# Tuning an antibody Fv against a PARP-type domain-containing protein

The target was a PARP-type domain-containing protein from Eubacteriales.

Target sequence: MQDCRKCGLAVSDAAEPQQIRCYASGRLIPPADQLHRWQCLYYMEPVVEDGNVLTAEQLYLIKQAELDAQK

Starting Fv, numbered sequentially along each chain: VH: QVQLVQSGAEVKETGESLNISCKVSGNISRINWVSWVRQMPGNGLEWMGRIDINYSITNYRPSFQGHVTISADKSTSTAYLQWRSLKASDTAMYYCARRELGSESDSDSSDYYSIWGQGTMVTVSS VL: EIVMTQSPLTLPVTPGAPASISCRSSQSLVDFSGDSDLDWYLQKPGQSPQLLIYLASNRFSGVPDRFSGSGSGTDFTLKISRVEAEDVGVYYCMQSLFRLDFGQGTRLEIK

A model of the two together, with the target as the first chain:
Amino acid sequence: MQDCRKCGLAVSDAAEPQQIRCYASGRLIPPADQLHRWQCLYYMEPVVEDGNVLTAEQLYLIKQAELDAQK
Amino acid sequence: QVQLVQSGAEVKETGESLNISCKVSGNISRINWVSWVRQMPGNGLEWMGRIDINYSITNYRPSFQGHVTISADKSTSTAYLQWRSLKASDTAMYYCARRELGSESDSDSSDYYSIWGQGTMVTVSS
Amino acid sequence: EIVMTQSPLTLPVTPGAPASISCRSSQSLVDFSGDSDLDWYLQKPGQSPQLLIYLASNRFSGVPDRFSGSGSGTDFTLKISRVEAEDVGVYYCMQSLFRLDFGQGTRLEIK
Repeated sequence: MQDCRKCGLAVSDAAEPQQIRCYASGRLIPPADQLHRWQCLYYMEPVVEDGNVLTAEQLYLIKQAELDAQK
Repeated sequence: QVQLVQSGAEVKETGESLNISCKVSGNISRINWVSWVRQMPGNGLEWMGRIDINYSITNYRPSFQGHVTISADKSTSTAYLQWRSLKASDTAMYYCARRELGSESDSDSSDYYSIWGQGTMVTVSS
Repeated sequence: EIVMTQSPLTLPVTPGAPASISCRSSQSLVDFSGDSDLDWYLQKPGQSPQLLIYLASNRFSGVPDRFSGSGSGTDFTLKISRVEAEDVGVYYCMQSLFRLDFGQGTRLEIK
């Protein structure tokens, strides 16, 4: 089970914090689908660096580099 | 509501550089992925790559990596497709495309690729 | 990269007859929601592609009822119950699970 609410690539607006988008796909993830059995290729744990949580954009670059290395 | 407007048709010679554009207008989300799609004469659609205009983060189809450059200007919300030295085989129609964002009132979470630019015809003669 | 394979590549149809187009993916298109991220497009002569069906079976706004999509996972079908002259063009399936991949296209022709 993966939880999109805990994924480092999850993005939300401050005005609507319950509306989660995946940075990798750009898709809106409804609350009913945020906890799922699908093994997402892009799933990442959040990363904290110097007391700051890395942004979804920063983590995406790391994930992109990891996936490119597997080719 | 969101629209993609592409730059005009180009007639070029082999070896010339070219920069074509795709401007995103309307409601712009925090995530702004735009894809480039090539259609060679008489052929099907080919995804070339994409860019998040807001952060200039790119993904390329491997066959296009190193042959074209995808870039963006966040201040104008514009994506670009660039060649340093055109070949006759670059003659094609080029589209940009993106997902339409779901509305606030829509309980259906479906996002779909319904937004396409009008296309930019590029003709490269030798 | 996901290889998308359409059949037939050319489809001559008598006006008013049904039509069926097949699309197969090299790997499952099922996403986190259990939906298949498979879209169908029509490109009419001289026009940009237009969306017909999203998530395998949902008609896009304004698309006539004669268009329907079915299938899941790796095998998908687009059906047109009664072909009209305005349906002429090239039909593409496209996966949108991650990145994009298109089928080769199916040219629908009136015979």

All structures and binding outcomes here came from computational prediction, and none was measured.

## CDR-H2 and the target's helix

Our first candidate, VH Y55F, was predicted to grip the target about as firmly as the starting design. In CDR-H2, the tyrosine had rested against E57, on a target helix, and hydrogen-bonded to it. Phenylalanine gave up the bond but kept the packing, which suggested that the hydroxyl was dispensable. The starting design remained the current lead.

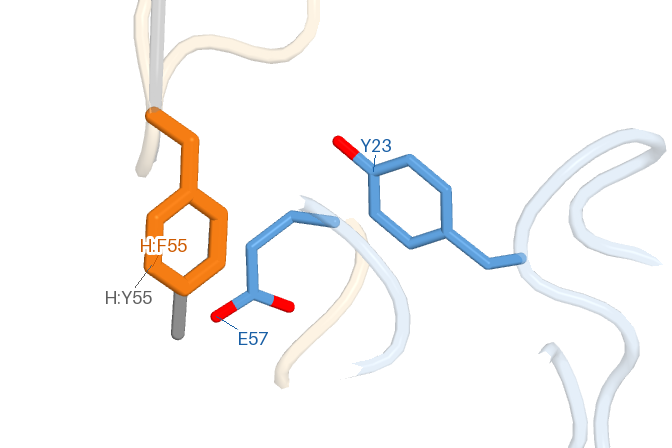
VH Y55F beside target Y23 and E57, with the old side chain in gray, the new one in orange and target residues in blue. Only one of the repeated predictions is pictured each time, with dashes for its possible hydrogen bonds; the description keeps to bonds found in a majority of the models.

For VH R50L, in the same loop, predicted binding was far lower. The arginine had hydrogen-bonded to the backbone of target A24 and to target Y60, linking a loop of the target to its helix. A leucine side chain can make no such bonds, and the candidate had no reliable modelled pose. We kept the arginine.

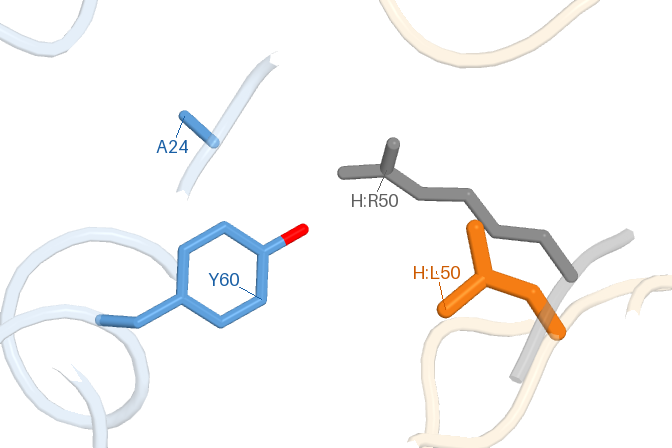
VH R50L with target A24 and Y60.

Upon VH Y55E, the complex was expected to form far less readily. No trustworthy pose emerged, so we could only infer the cause. Glutamate removed the ring that both tyrosine and phenylalanine had laid against target E57, and it would have put one negative charge next to another. The current lead stayed as it was.

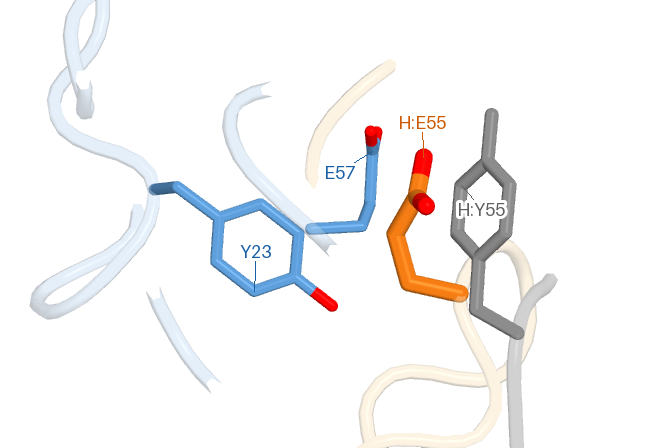
VH Y55E, laid onto the earlier design's pose, with target Y23 and E57.

## CDR-L1 and CDR-H3

For the VL D35E variant, predicted affinity improved. This CDR-L1 mutation kept the charge and lengthened the side chain by one carbon. Neither aspartate nor glutamate stayed in touch with the target, so the contacts did not explain the gain. The candidate became the current lead.

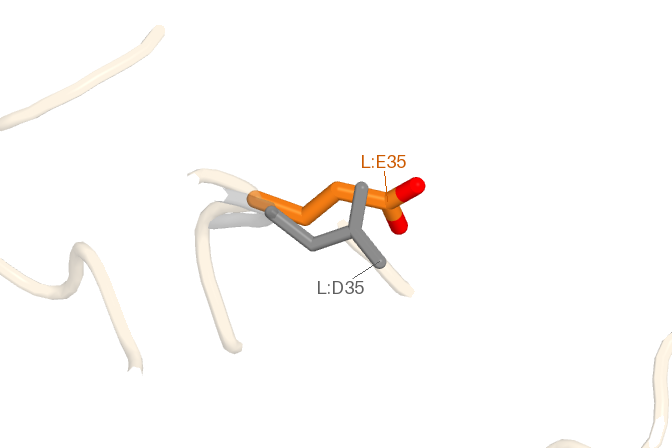
VL D35E, with no target residue close enough to be drawn.

Next came VH E104Y together with VH Y112N, and computed affinity improved over the current lead. In CDR-H3, the glutamate had only grazed target Q19. The tyrosine packed against target Q19 and L28, and it hydrogen-bonded to the backbone of target I29 and, through its own backbone, to Q19. Nearby, VH S103 gained a hydrogen bond to target Q19, and VH D111 settled against target R27.

A large ring with a polar tip plausibly suited this mix of greasy side chain and exposed backbone. VH position 112 had no lasting contact before or after, but the mutations came together, so neither could take the credit alone. Both were carried forward.

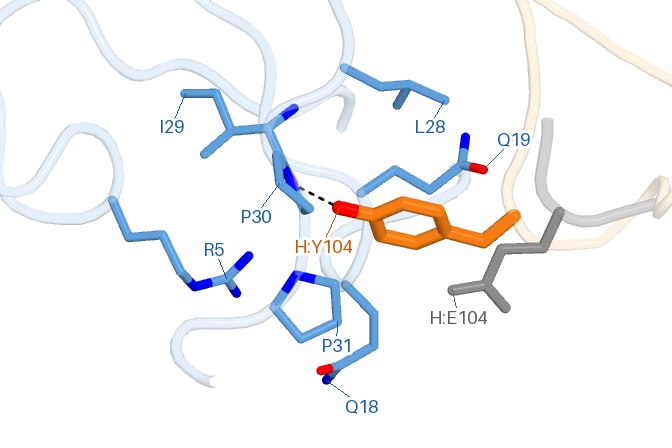
VH E104Y with target Q19, L28, I29 and their neighbours.

## Around target R27, A24 and W38

With VL L55Y, the modelled interface was about as stable as before. The CDR-L2 leucine had hardly reached target R27, whereas the tyrosine lay against it and formed a hydrogen bond. Aromatic rings often pair well with arginine, but this one was already attended by several binder residues and perhaps had little more to give. The mutation was not kept.

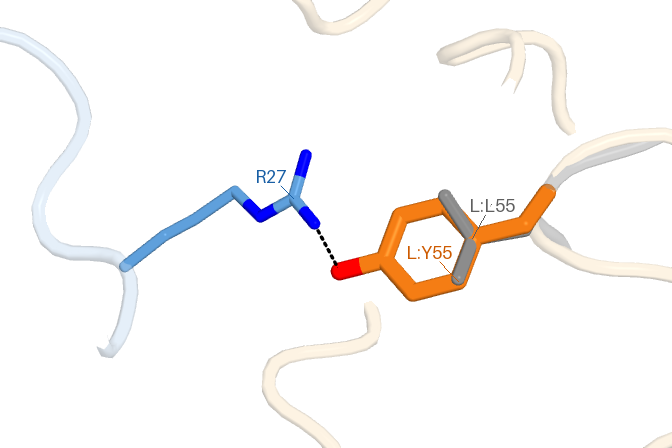
VL L55Y with target R27.

VL F32P combined with VL R99L yielded a binder predicted to hold the target about as firmly as the current lead. In CDR-L1, the phenylalanine had touched target C4, R27, P30, L35 and W38. The smaller proline retained C4 and W38, along with the backbone-to-backbone hydrogen bond to target H36. In CDR-L3, the arginine had just brushed target Y42, and the leucine made no regular contact.

Elsewhere, VL S33 picked up target P30 and the VL S96 backbone bonded to target R27, while VH N59 lost contacts with the helix and VH R99 stopped packing on R27. Gains and losses may have cancelled. Neither mutation went forward.

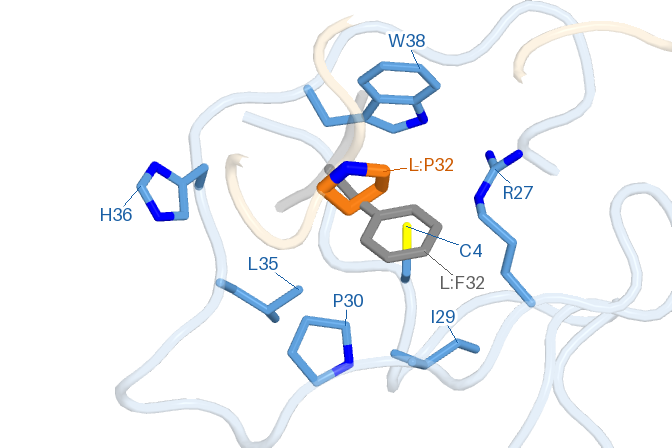
VL F32P with target C4, R27, P30, L35, H36 and W38.

For VH R50F, computed binding was far lower, and the model could not place the Fv with confidence. Phenylalanine offered bulk, but nothing to replace the arginine's hydrogen bonds to target A24 and Y60. Apparently, filling the space was not enough. The current lead was unchanged.

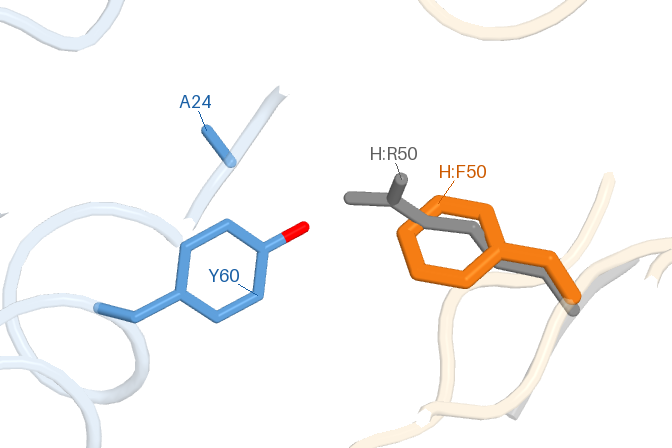
VH R50F, laid onto the earlier design's pose, with target A24 and Y60.

Upon VL F98M, the complex was predicted to form about as readily. The CDR-L3 phenylalanine had sat against target W38, L41 and Y42. Methionine kept W38 and Y42 and traded L41 for A24 and S25, while VL F32 added contact with target L28. A flexible nonpolar chain seemed able to stand in for the ring on this aromatic patch, but without an advantage it was not adopted.

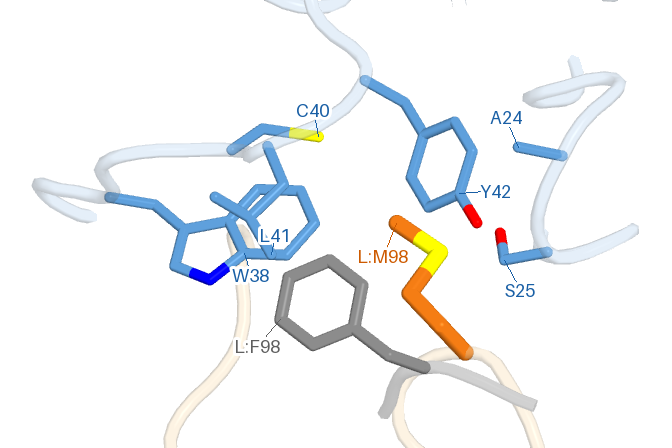
VL F98M with target A24, S25, W38, L41 and Y42.

For the VL D37N variant, modelled affinity improved. The CDR-L1 aspartate had formed a salt bridge with target R27, and the neutral asparagine only skimmed that residue. Farther off, VH S105 gained a hydrogen bond to target E16, and the VH R30 backbone lost one to target D13.

Why would giving up a salt bridge help? Burying a charge costs it its water, and VL D31 already paired with target R27, so another acid may not have paid its way. The contacts alone did not settle the question. This candidate became the current lead.

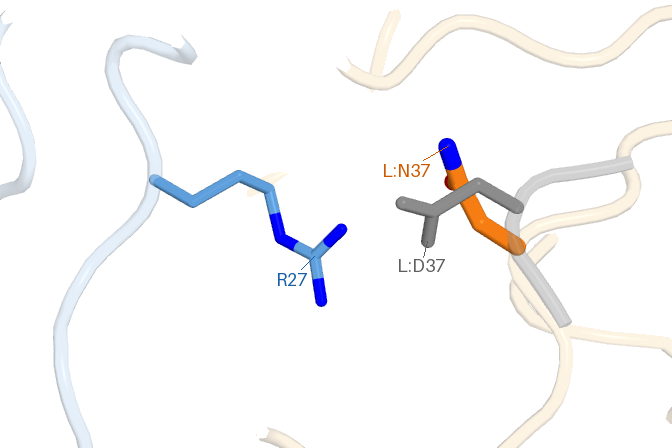
VL D37N with target R27.

## CDR-H2 and the light-chain loops

With VH D52A, predicted affinity fell far below that of the current lead. The CDR-H2 aspartate had both hydrogen-bonded to target Y23 and nestled against it. Alanine was probably too short and too nonpolar to do the same, and no dependable pose was found. We kept the aspartate.

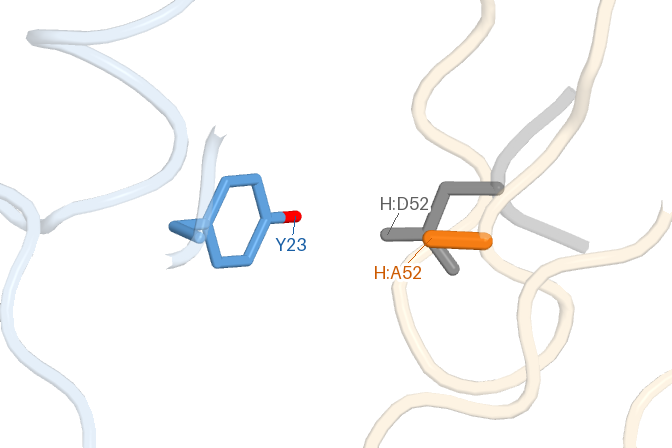
VH D52A with target Y23.

After VL D31E, the predicted interface was about as stable as before. Glutamate preserved the aspartate's salt bridge to target R27 and its packing against target W38, so this CDR-L1 position seemed to tolerate either length of acid. In CDR-H3, VH S103 lost its hydrogen bonds to target E16 and Q19, and VH S105 its bond to E16, at no evident net cost. The current lead stood.

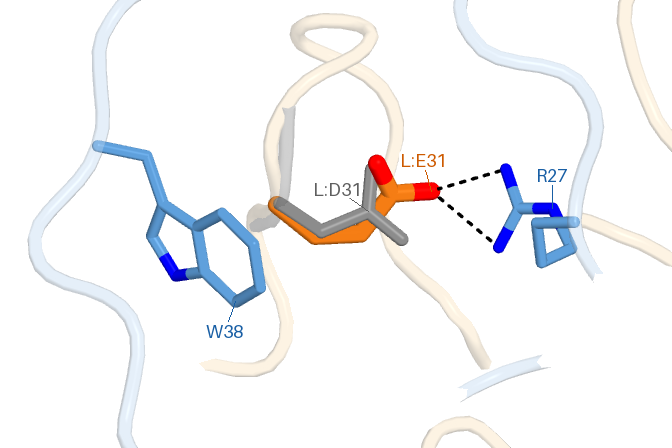
VL D31E with target R27 and W38.

VH D52W yielded a binder expected to grip the target far less firmly, with no credible pose. Tryptophan removed the carboxylate that had bonded to target Y23 and probably crowded the site. Since a smaller and a larger replacement had both fared badly, the likeliest need was a compact hydrogen-bond acceptor. The candidate was set aside.

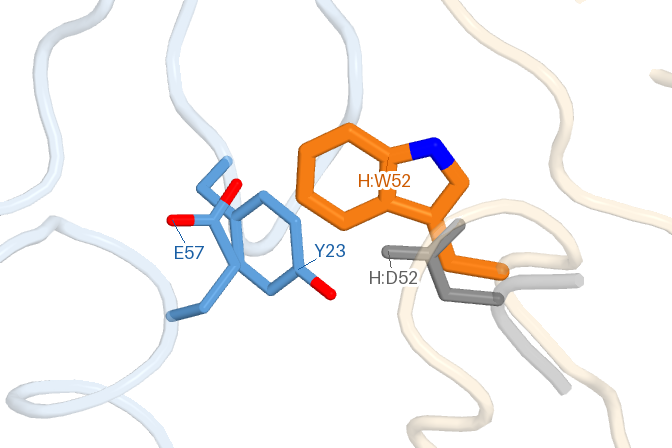
VH D52W, laid onto the earlier design's pose, with target Y23 and E57.

For VH R50V, modelled binding was far lower. The short valine made no sustained contact with the target, leaving A24 and Y60 without the arginine's hydrogen bonds. VH N59 also lost its bond to target Q64, farther along the helix. Other contacts shifted, with VH Y104 reaching target P30 and VL F32 leaving it for D33 and H36, but this evidently did not compensate. The arginine stayed.

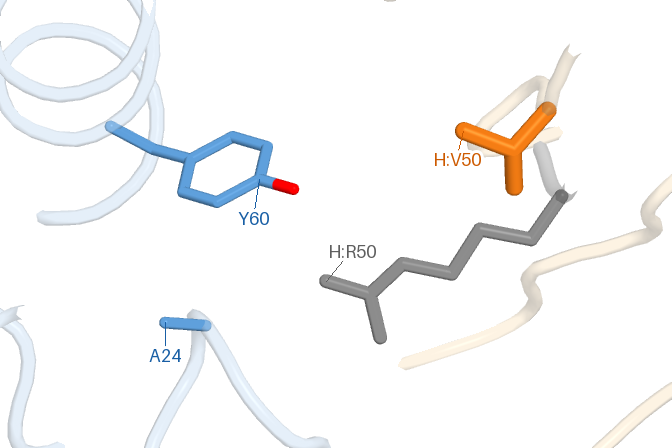
VH R50V with target A24 and Y60.

Upon VL F60L together with VL F98Y, the complex was predicted to form far less readily. VL position 60, in CDR-L2, had no persistent target contact either way. At VL position 98, phenylalanine in the current lead touched target A24, S25, W38, C40 and Y42. Tyrosine kept only Y42 of these, moving onto target L41 and hydrogen-bonding to target Q64. In CDR-H3, VH L101 gained contacts with target R27 and L28, while VH R99 left R27 and VH G102 lost its backbone bond to target R21.

The hydroxyl may have drawn the ring away from target W38, which methionine had retained. However, VL F60L could have contributed indirectly, and neither mutation was tested alone. Both were dropped.

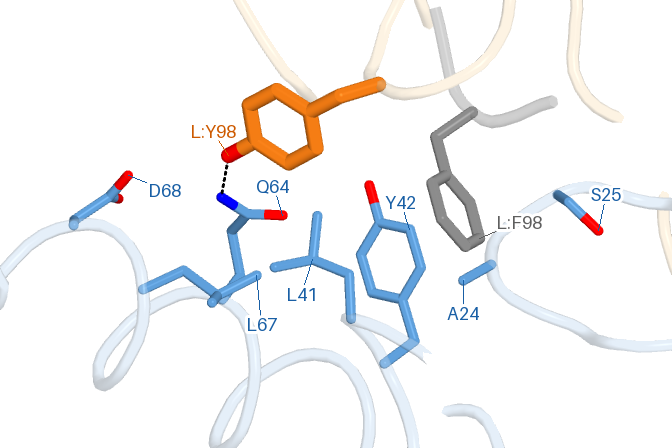
VL F98Y with target A24, S25, L41, Y42 and Q64.

## The heavy-chain loops

For the VH R99T variant, computed affinity declined sharply. This CDR-H3 arginine had hydrogen-bonded to the backbone of target S25 and lain against target R27, despite their like charges. Threonine held neither contact. VH S103 also let go of target E16, and VH Y104 of target Q19, although VH R30 and VL F32 gained contacts elsewhere. The arginine's bond and packing seemed to outweigh any repulsion, and it was retained.

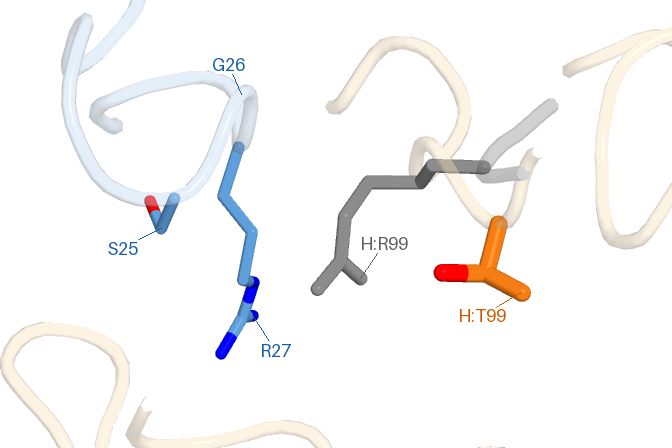
VH R99T with target S25, G26 and R27.

With VH R50N, predicted affinity was greatly diminished relative to the current lead. Asparagine can donate hydrogen bonds, yet it made no stable contact with target A24, Y60 or anything else on the target. VH S103 and S105 lost target E16 and VL F32 lost target R27, while VL F98 gained target L41 and L67. Taken with leucine, phenylalanine and valine, this suggested that the site needed both reach and hydrogen-bond donors, and perhaps the positive charge. The current lead did not change.

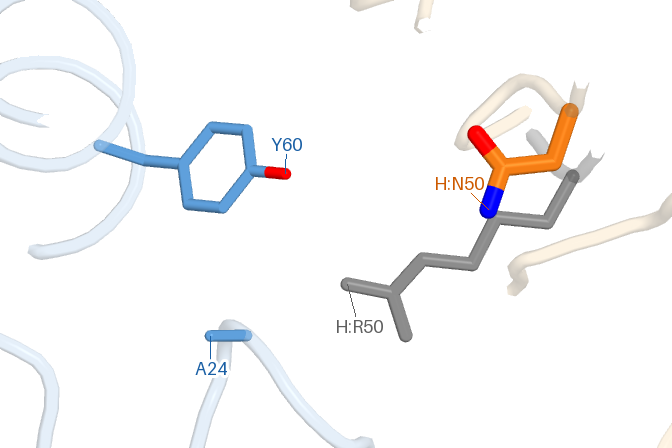
VH R50N with target A24 and Y60.

After VH S29A, the modelled interface was about as stable as before. The CDR-H1 serine had made only glancing contact with target D13, and alanine made none that lasted. A hydroxyl at this edge of the interface apparently mattered little, and the mutation was not taken up.

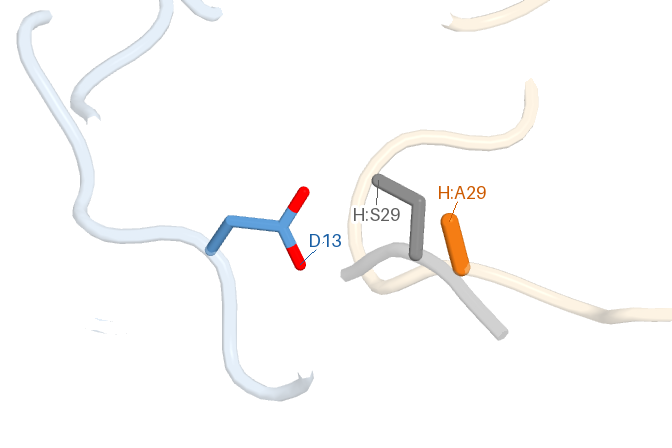
VH S29A with target D13.

## The assembled interface

The best design overall carried VL D35E, VH E104Y, VH Y112N and VL D37N. It was predicted to bind far better than the starting Fv, and its interface was modelled with confidence.

Final Fv: VH: QVQLVQSGAEVKETGESLNISCKVSGNISRINWVSWVRQMPGNGLEWMGRIDINYSITNYRPSFQGHVTISADKSTSTAYLQWRSLKASDTAMYYCARRELGSYSDSDSSDNYSIWGQGTMVTVSS VL: EIVMTQSPLTLPVTPGAPASISCRSSQSLVDFSGESNLDWYLQKPGQSPQLLIYLASNRFSGVPDRFSGSGSGTDFTLKISRVEAEDVGVYYCMQSLFRLDFGQGTRLEIK

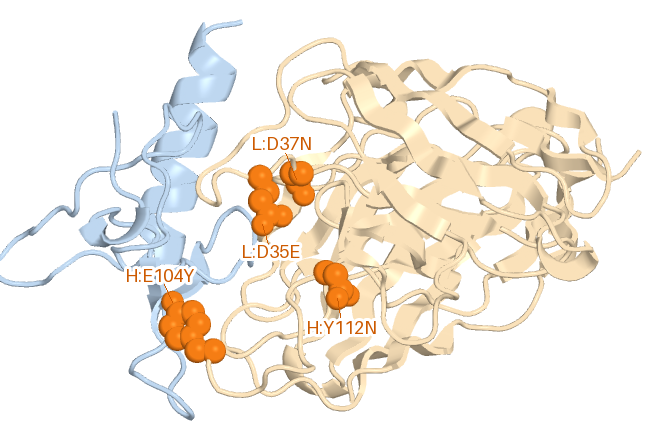
The whole final complex, with the target in pale blue, the binder in pale orange and the side chains that differ from the start as orange spheres.

## What this target wants

The predictions favored a binder anchored on the target loop from Y23 to R27 and on the neighbouring helix. They called for arginine at VH 50 to reach target A24 and Y60, aspartate at VH 52 to bond to target Y23, and arginine at VH 99 to reach the target S25 backbone. Every replacement tried at these positions was predicted to bind far worse. VH I31, W33 and I57 supplied nonpolar packing around target Y23, though they were never varied.

Around that core, the predictions favored an aromatic ring at VH 55 against target E57, and phenylalanine or methionine at VL 98 against target W38 and Y42. Target R27 was best served by an acid of either length at VL 31 and neutral asparagine at VL 37. Tyrosine at VH 104, covering target Q19 and L28, was favored in company with asparagine at VH 112. Glutamate at VL 35 was also preferred, for no visible reason.

The predictions argued against shortening the anchoring arginines or making VH 50 nonpolar, swapping the VH 52 aspartate for something tiny or bulky, placing an acid beside target E57, and combining VL F98Y with VL F60L. They also discouraged judging a mutation by its contacts alone, since a new hydrogen bond to target R27 brought no computed gain, while giving up a salt bridge to the same residue did.